Reshaping a nanobody against a diguanylate cyclase

The starting design is a 113-residue nanobody that sits against a mostly helical patch of a diguanylate cyclase from an Actinomycetota bacterium. Every structure and binding outcome here comes from prediction, not measurement.

Target: MSQMDGIFSHDGVKDVLTHCASPPFFYQSLNREIALSERKGHIFSLIRIVLNMSSDYEVKIIEFSHVLRNLTRDEDLVARLGELEFTILLRGEEREAATFRKRIALHYENEIIRGISQVTVVPGEGALEILNRLDAEDLLSLS

Starting nanobody: DVQLQASGGGSVQAGGSLRLSCVASQNVSSFFSMGWYRQVPGSQRERVALIFPNGIIYAGSVEGRFTISRDNAKNSIYLQMNNLKPEDSAVYYCRAIGDTAYWGQGTQVTVSS

This is the structural model for those sequences.
């Protein structure tokens, strides 16, 4: 079993440690959002957040995940995609994503966050293309 | 300009209780979040509790002993601190996050053995 019980037996869509969306659920949601964007012209952004490693990182990622979920709307999705990595599917364009980044920075004055990057969907872009752009974006420090 | 006024600090024996209050100069419902932080001299400020429109978060060291609450009619948040321990001694700060972060002045809490 991974580090958590229950999620594989009941849900399989959420990370048991943080209760954020799992990678498979995130990728499924991203594909749906891309299709909706192409049909309806809706704009969305991805925000990638990488945390610093620390001796108590599990406690810190749990707290961080709670803050993220309280800062996002029902239509947004918070996913944990790596040990110290979160990605948010945010319904909004570049300005809304930048506003969200500012809210995170106001809640975290210490250097728990290594960096944040963002991309906004481009028409015709598939999931692999937008994820590759996100991975290629420089992580910007909060401080 | 947002003003936050924290009060309710003082001295108490271990095991005792205190209730902190923070009065804002505007509607507390207009902030994205409010909360309490504490600082011991020589250390970084530590987040104690946050209150959001839809949720509350506590630091692990205070969970079960402290309760944050909001009273919109009085433009206030509170921190009920029960079963206080000497390690809870600190200056406590109220904070609100809107278009920027706003800090109140600190109120001293001292817990004796």
């Amino acid at each position: 079993m991974s580090q958590m019980d229950g999620i594989f037996s009941h849900d399989g869509v959420k990370d048991v440690l943080t209760h954020c969306a799992s990678p498979p659920f995130f990728y499924q949601s991203l594909n749906r959002e891309i299709a909706l964007s192409e049909r309806k012209g809706h704009i969305f952004s991805l925000i990638r957040i990488v945390l610093n490693m620390s001796s108590d990182y599990e406690v810190k990622i749990i707290e961080f995940s709670h803050v993220l979920r309280n800062l996002t709307r029902d239509e947004d999705l918070v996913a944990r995609l790596g040990e110290l990595e979160f990605t948010i599917l945010l319904r909004g364009e570049e300005r809304e994503a930048a506003t969200f980044r500012k809210r995170i920075a106001l809640h975290y004055e210490n250097e728990i966050i290594r960096g944040i990057s963002q991309v906004t969907v481009v028409p015709g872009e598939g999931a692999l293309e937008i994820l590759n752009r996100l991975d290629a974006e420089d992580l910007l420090s909060l401080s | 300009d947002v003003q936050l006024q924290a009060s309710g600090g003082g001295s108490v024996q271990a095991g005792g209780s205190l209730r902190l209050s923070c009065v804002a100069s505007q509607n507390v419902s207009s902030f994205f979040s409010m909360g309490w932080y504490r600082q011991v001299p020589g250390s970084q400020r530590e987040r104690v509790a946050l209150i959001f429109p839809n949720g509350i978060i506590y630091a692990g060291s205070v969970e079960g002993r402290f309760t944050i609450s909001r009273d919109n009619a009085k433009n206030s948040i509170y921190l009920q601190m029960n079963n206080l321990k000497p390690e809870d001694s600190a200056v406590y700060y109220c904070r609100a996050i809107g278009d920027t972060a706003y800090w109140g002045q600190g109120t001293q809490v001292t817990v004796s053995s």

Numbering is sequential along each chain, not by an antibody scheme. In CDR1, Phe32 rests on target Arg103, and Ser33 hydrogen-bonds to target His107. In CDR2, Phe52 covers target Asn70 and Leu71, and Ile57 covers target His66 and Val67. CDR3 residues Arg95, Ile97 and Asp99 meet the target between Lys102 and Glu109, while framework Arg47 forms a salt bridge with target Glu63. Each mutant is compared with its parent, the best design so far.

Q: True or false: S33P+D99E strengthens binding.

A: False; predicted binding gets far weaker, and the parent stays. No reliable pose emerges. Proline cannot reproduce Ser33's hydrogen bond to target His107, a plausible cause, though Asp99, bonded through its backbone to target Lys102, changes too.

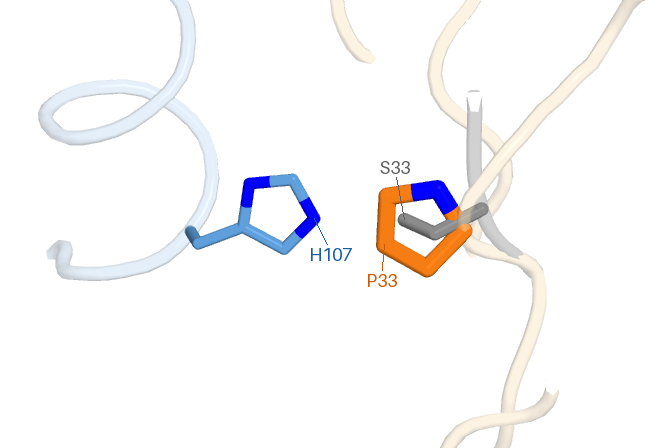
S33P overlaid on the parent's pose near target His107, with the old side chain gray, the new one orange and target residues blue. Only one of the repeated predictions is pictured each time, with dashes for its possible hydrogen bonds; the text goes by what most predictions agree on, which may be fewer bonds.

Q: True or false: S33D+F52R+G55T costs the nanobody some binding.

A: True, much of the predicted binding is lost. The mutant cannot be placed with confidence. Charges replace both Ser33 at target His107 and Phe52 on target Asn70 and Leu71, and burying them is probably costly.

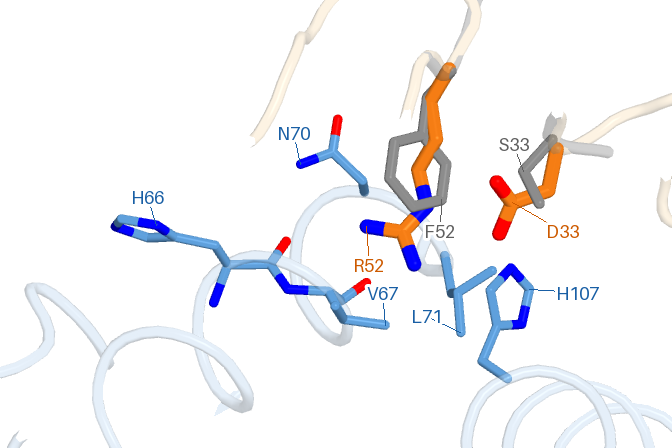
F52R and S33D overlaid near target Asn70, Leu71 and His107.

Q: Would I57R+R95N+I97S be expected to raise or lower binding?

A: Lower it, most likely by a lot. No dependable pose results. The substitutions remove two hydrophobic contacts, Ile57 on target Val67 and Ile97 on target Leu106, and asparagine may be too short to inherit Arg95's bond to that leucine's backbone.

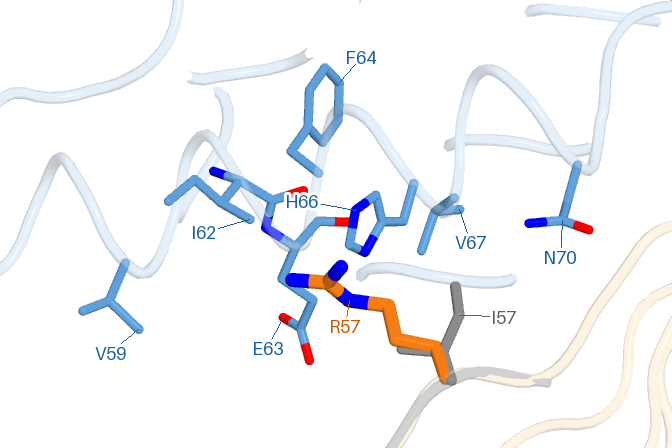
I57R overlaid near target Glu63, His66 and Val67.

Q: If N54K+I57V is made, does binding suffer?

A: No, predicted binding improves, and this mutant becomes the parent. Where Asn54 only grazes target Asn70, Lys54 hydrogen-bonds to the backbone of target Arg69 and Thr72 and forms a salt bridge with target Asp74. Val57 keeps isoleucine's partners. Elsewhere, Phe32 adds packing against target Leu71 and His107, and Gly55's backbone bonds to target Asn70. The lysine's reach and charge probably explain the gain, although it is not tested alone.

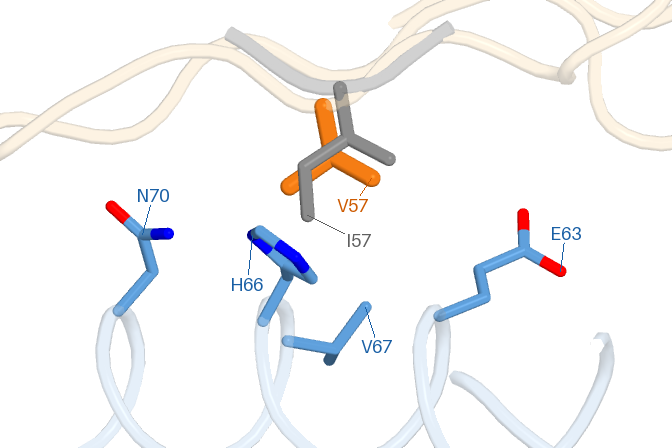
I57V beside target His66 and Val67.

Q: Could you tell me whether F32Y+S33N+G55Y loses or gains affinity?

A: It loses predicted affinity heavily. With no trustworthy pose, the cause is uncertain. Tyrosine may crowd the spot where Gly55 approaches target Asn70, and the larger CDR1 side chains may fit poorly around target His107.

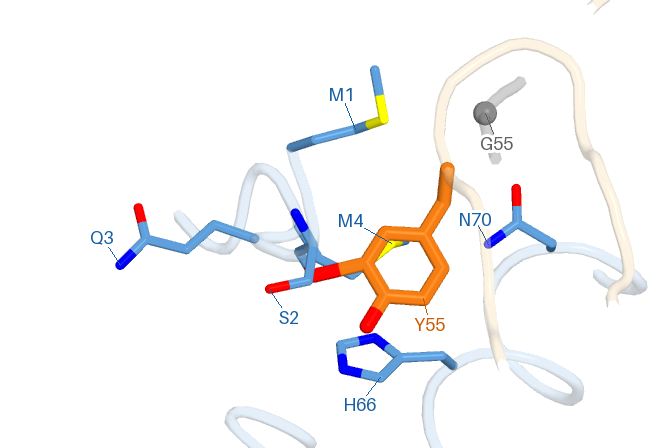
G55Y with target His66, Asn70 and Met1 through Met4.

Q: I'm worried G55S+D99Y+T100L might wreck binding. Should I be?

A: Yes, binding is predicted to worsen sharply. No convincing pose appears. The parent's Asp99 and Thr100 only brush the target, so suspicion falls on losing flexible Gly55 beside target Asn70, though added CDR3 bulk could also matter.

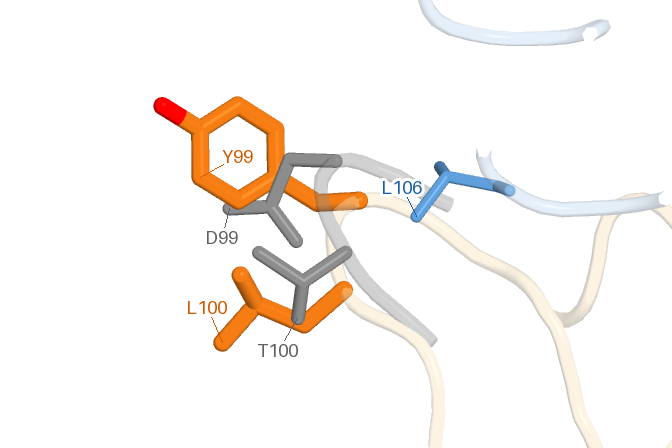
D99Y and T100L beside target Leu106.

Q: True or false: V28L+K54D+V57I strengthens binding.

A: False; modelled binding gets much weaker. The mutant's placement is uncertain. Val28 has no steady contact and V57I is conservative, so the likeliest cause is the charge reversal, which replaces Lys54's salt bridge to target Asp74 with possible repulsion.

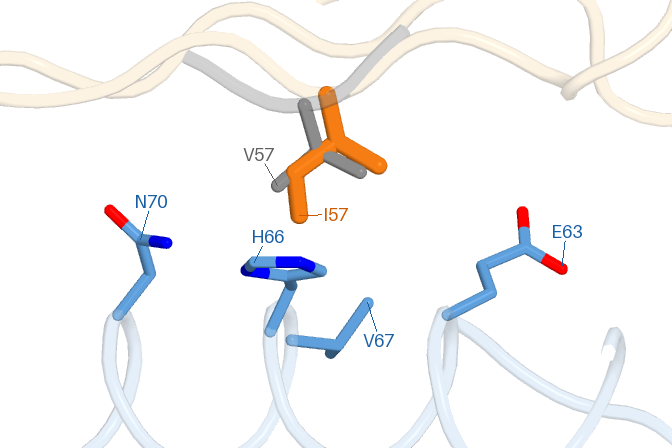
V57I beside target His66 and Val67.

Q: True or false: F52I+R95K costs the nanobody some binding.

A: True, predicted binding falls. Ile52 still meets target Asn70 and Leu71 but lacks the ring's contact with target His107. Lys95 keeps the bond to target Leu106's backbone and adds a salt bridge to target Glu109, while binder Leu50 and Lys54 gain packing. Apparently that is not enough, as Arg47's bridge to target Glu63 and Gly55's bond to target Asn70 also disappear.

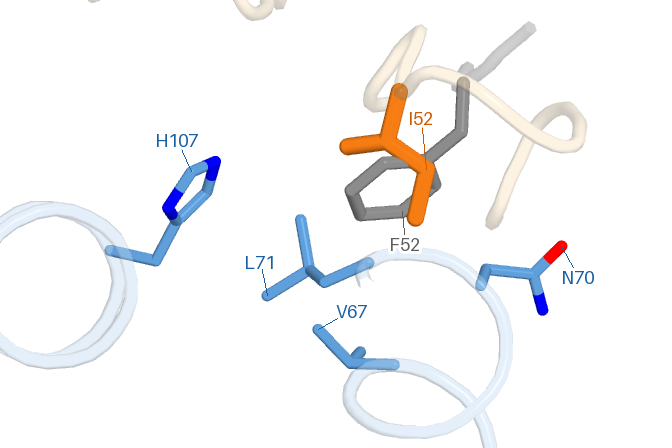
F52I among target Val67, Asn70, Leu71 and His107.

Q: Would F32L+G98R+T100R be expected to raise or lower binding?

A: Raise it, most likely, and this mutant becomes the parent. Leu32 nestles against target Leu71, Arg103 and His107 as phenylalanine does, so a ring seems unnecessary there. Both new arginines merely skim target Leu106, like the residues they replace. The contacts do not explain the gain.

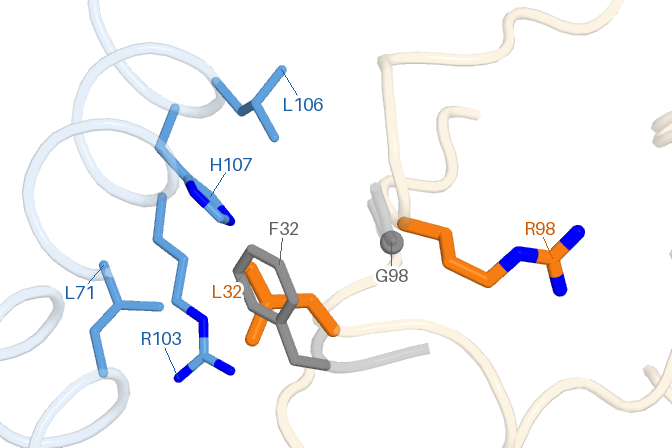
F32L and G98R with target Leu71, Arg103, Leu106 and His107.

Q: If V28I+L32I+V57I is made, does binding suffer?

A: No, computed binding improves, and all three substitutions pass into the new parent. Ile28 makes no lasting contact, Ile32 retains only target Arg103, and Ile57 sits on target His66 and Val67 as valine does. Binder Arg47 stops packing against target Tyr108. Again, no new contact accounts for the improvement.

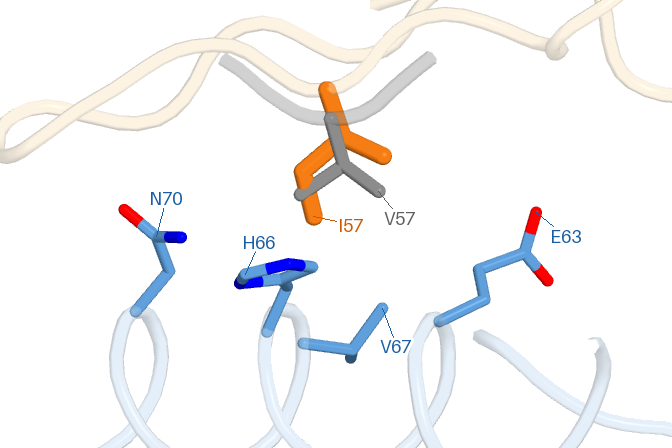
V57I with target Glu63, His66, Val67 and Asn70.

Q: Could you tell me whether I32E+I97L+D99W loses or gains affinity?

A: It loses a great deal of predicted affinity. Glu32 forms a salt bridge with target Arg103, and Leu97 keeps isoleucine's partners. However, Trp99 lacks Asp99's backbone bond to target Lys102, and Arg95 lets go of target Leu106. A disturbed CDR3 may outweigh the new charge pair.

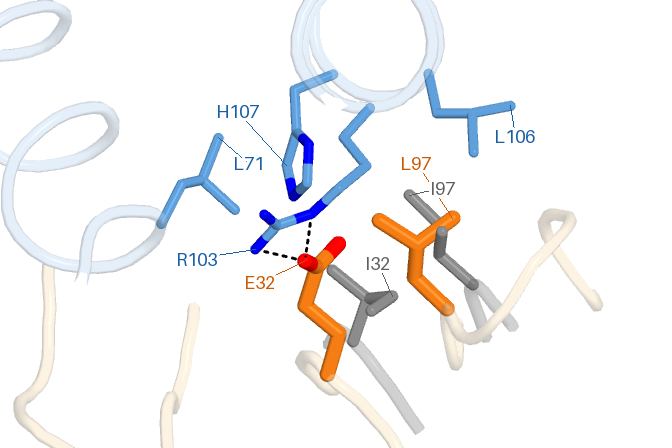
I32E and I97L with target Leu71, Arg103, Leu106 and His107.

Q: I'm worried I32L+F52N+R95L might wreck binding. Should I be?

A: Yes, binding is predicted to be far worse. The nanobody docks differently, with Leu32 on target His66, Asn52 bonded to target Val16's backbone and Leu95 on target Val59. An earlier parent accommodates Leu32, so losing Phe52's packing or Arg95's hydrogen bond is the likelier cause.

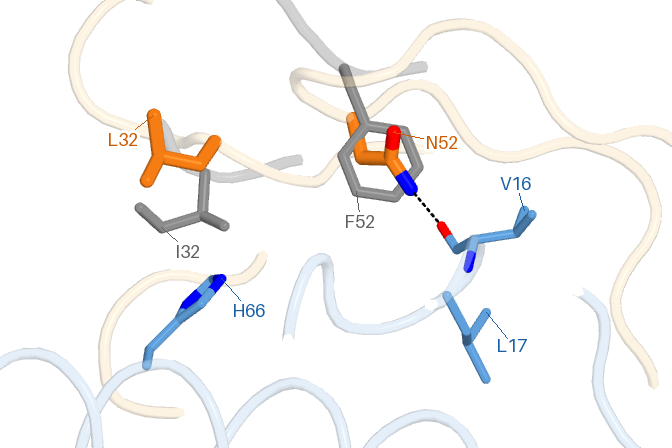
F52N and I32L near target Val16, Leu17 and His66, with the parent overlaid on the mutant's pose.

Q: True or false: F52H+R95F+D99Q strengthens binding.

A: False; predicted binding weakens greatly. No clear pose forms. Histidine is more polar than Phe52, which may suit target Leu71 poorly, and a phenylalanine side chain cannot donate Arg95's hydrogen bond to target Leu106.

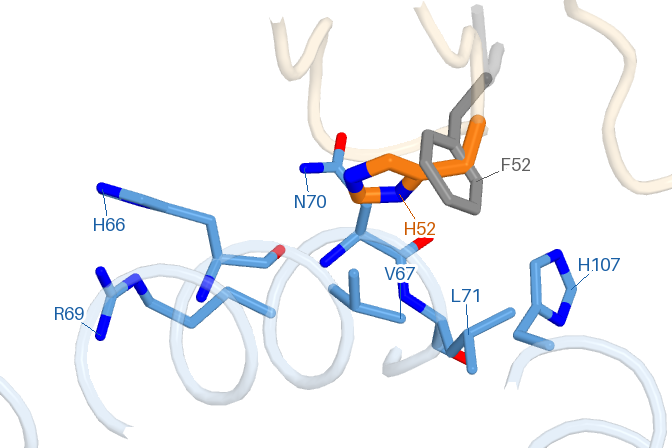
F52H overlaid near target Asn70, Leu71 and His107.

Q: True or false: F52L+I57L+R95V costs the nanobody some binding.

A: True, and the predicted loss is large. Leu52 trades target Leu71 and His107 for Val67, while Leu57 trades target Val67 for Glu63. Val95 makes no stable contact, and Arg47 loses its bond to target Tyr108. Shape and reach seem to matter beyond hydrophobicity alone.

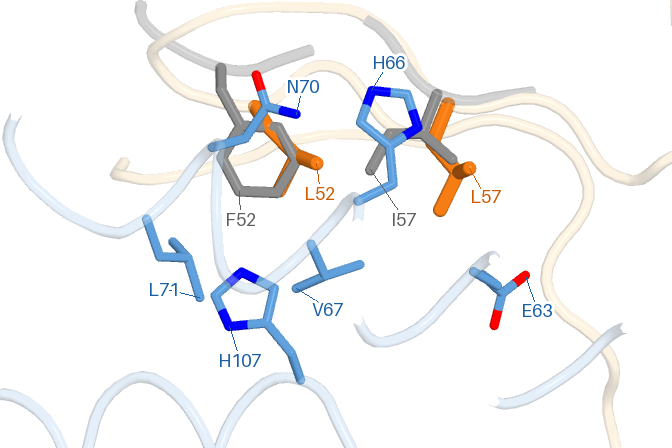
F52L and I57L with target Glu63, His66, Val67 and Asn70.

Q: Would F52L+I97F+D99E be expected to raise or lower binding?

A: Lower it, most likely steeply. The pose shifts: Leu52 lands on target Val59, Glu99 on target His107, and Phe97 on target Glu63, Val67 and Tyr108. Shrinking one packing residue while enlarging another may spoil the original fit.

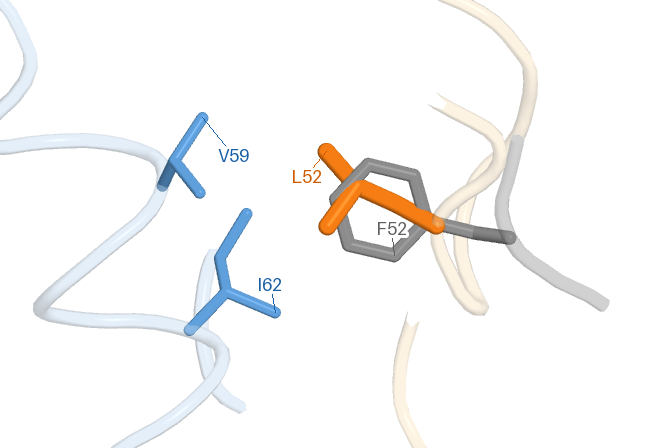
F52L near target Val59 and Ile62, with the parent overlaid on the mutant's pose.

Q: If F52Y+G55N+A101I is made, does binding suffer?

A: Yes, modelled binding suffers badly. The pose is unresolved. Ala101 hardly reaches target Leu106, so a more plausible problem is crowding near target Asn70, where binder position 52 gains a hydroxyl and position 55 a side chain.

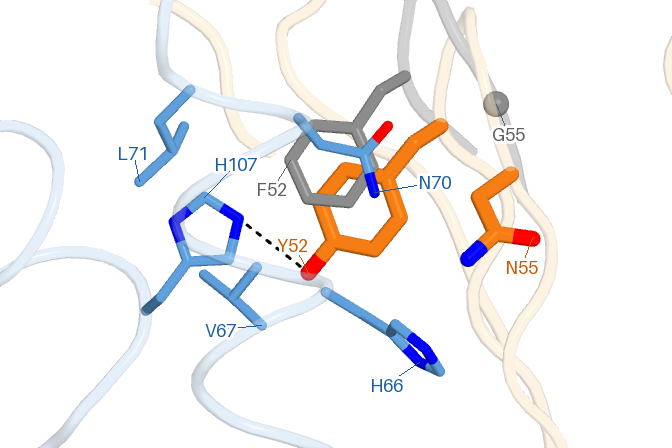
F52Y and G55N near target His66, Asn70 and Leu71.

Q: Could you tell me whether F52V+I57F+I97R loses or gains affinity?

A: It loses much of its predicted affinity. No credible pose remains. Valine probably underfills Phe52's site, Phe57 may crowd target His66 and Val67, and Arg97 brings charge to isoleucine's place on target Leu106 and His107.

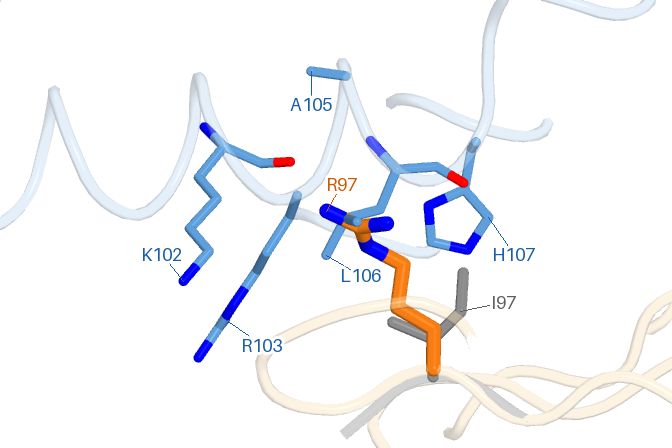
I97R overlaid near target Arg103, Leu106 and His107.

The best design comes from the V28I+L32I+V57I mutant. Relative to the start it carries V28I+F32I+N54K+G98R+T100R, and it is predicted to bind far better, with a confidently modelled interface.

Final nanobody: DVQLQASGGGSVQAGGSLRLSCVASQNISSFISMGWYRQVPGSQRERVALIFPKGIIYAGSVEGRFTISRDNAKNSIYLQMNNLKPEDSAVYYCRAIRDRAYWGQGTQVTVSS

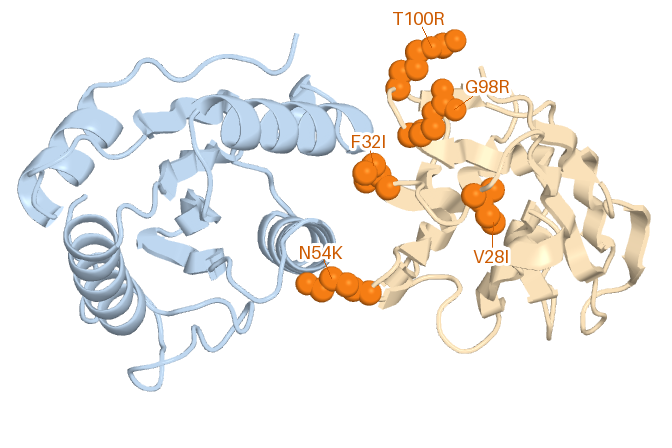
The final complex, with the target pale blue, the binder pale orange and side chains that differ from the start as orange spheres.

Against this target, the predictions favor well-fitted hydrophobic side chains: Phe52 on target Asn70, Leu71 and His107, isoleucine or valine at binder position 57 on target His66 and Val67, and Ile97 on target Leu106 and His107. Binder position 32 accepts isoleucine, leucine or phenylalanine against target Arg103.

Around these, they favor long, positive side chains: Lys54 toward target Asp74 and the nearby backbone, Arg95 toward target Leu106's backbone, and Arg47, never itself varied, toward target Glu63. Ser33, Gly55 and Asp99 add hydrogen bonds, and peripheral binder positions 98 and 100 tolerate arginine.

The predictions disfavor an acid at binder position 54, charge at its packing positions, and replacing its Ser33, Phe52, Gly55, Arg95, Ile97 or Asp99. Because every mutant combines substitutions, each of these single-position preferences remains an inference.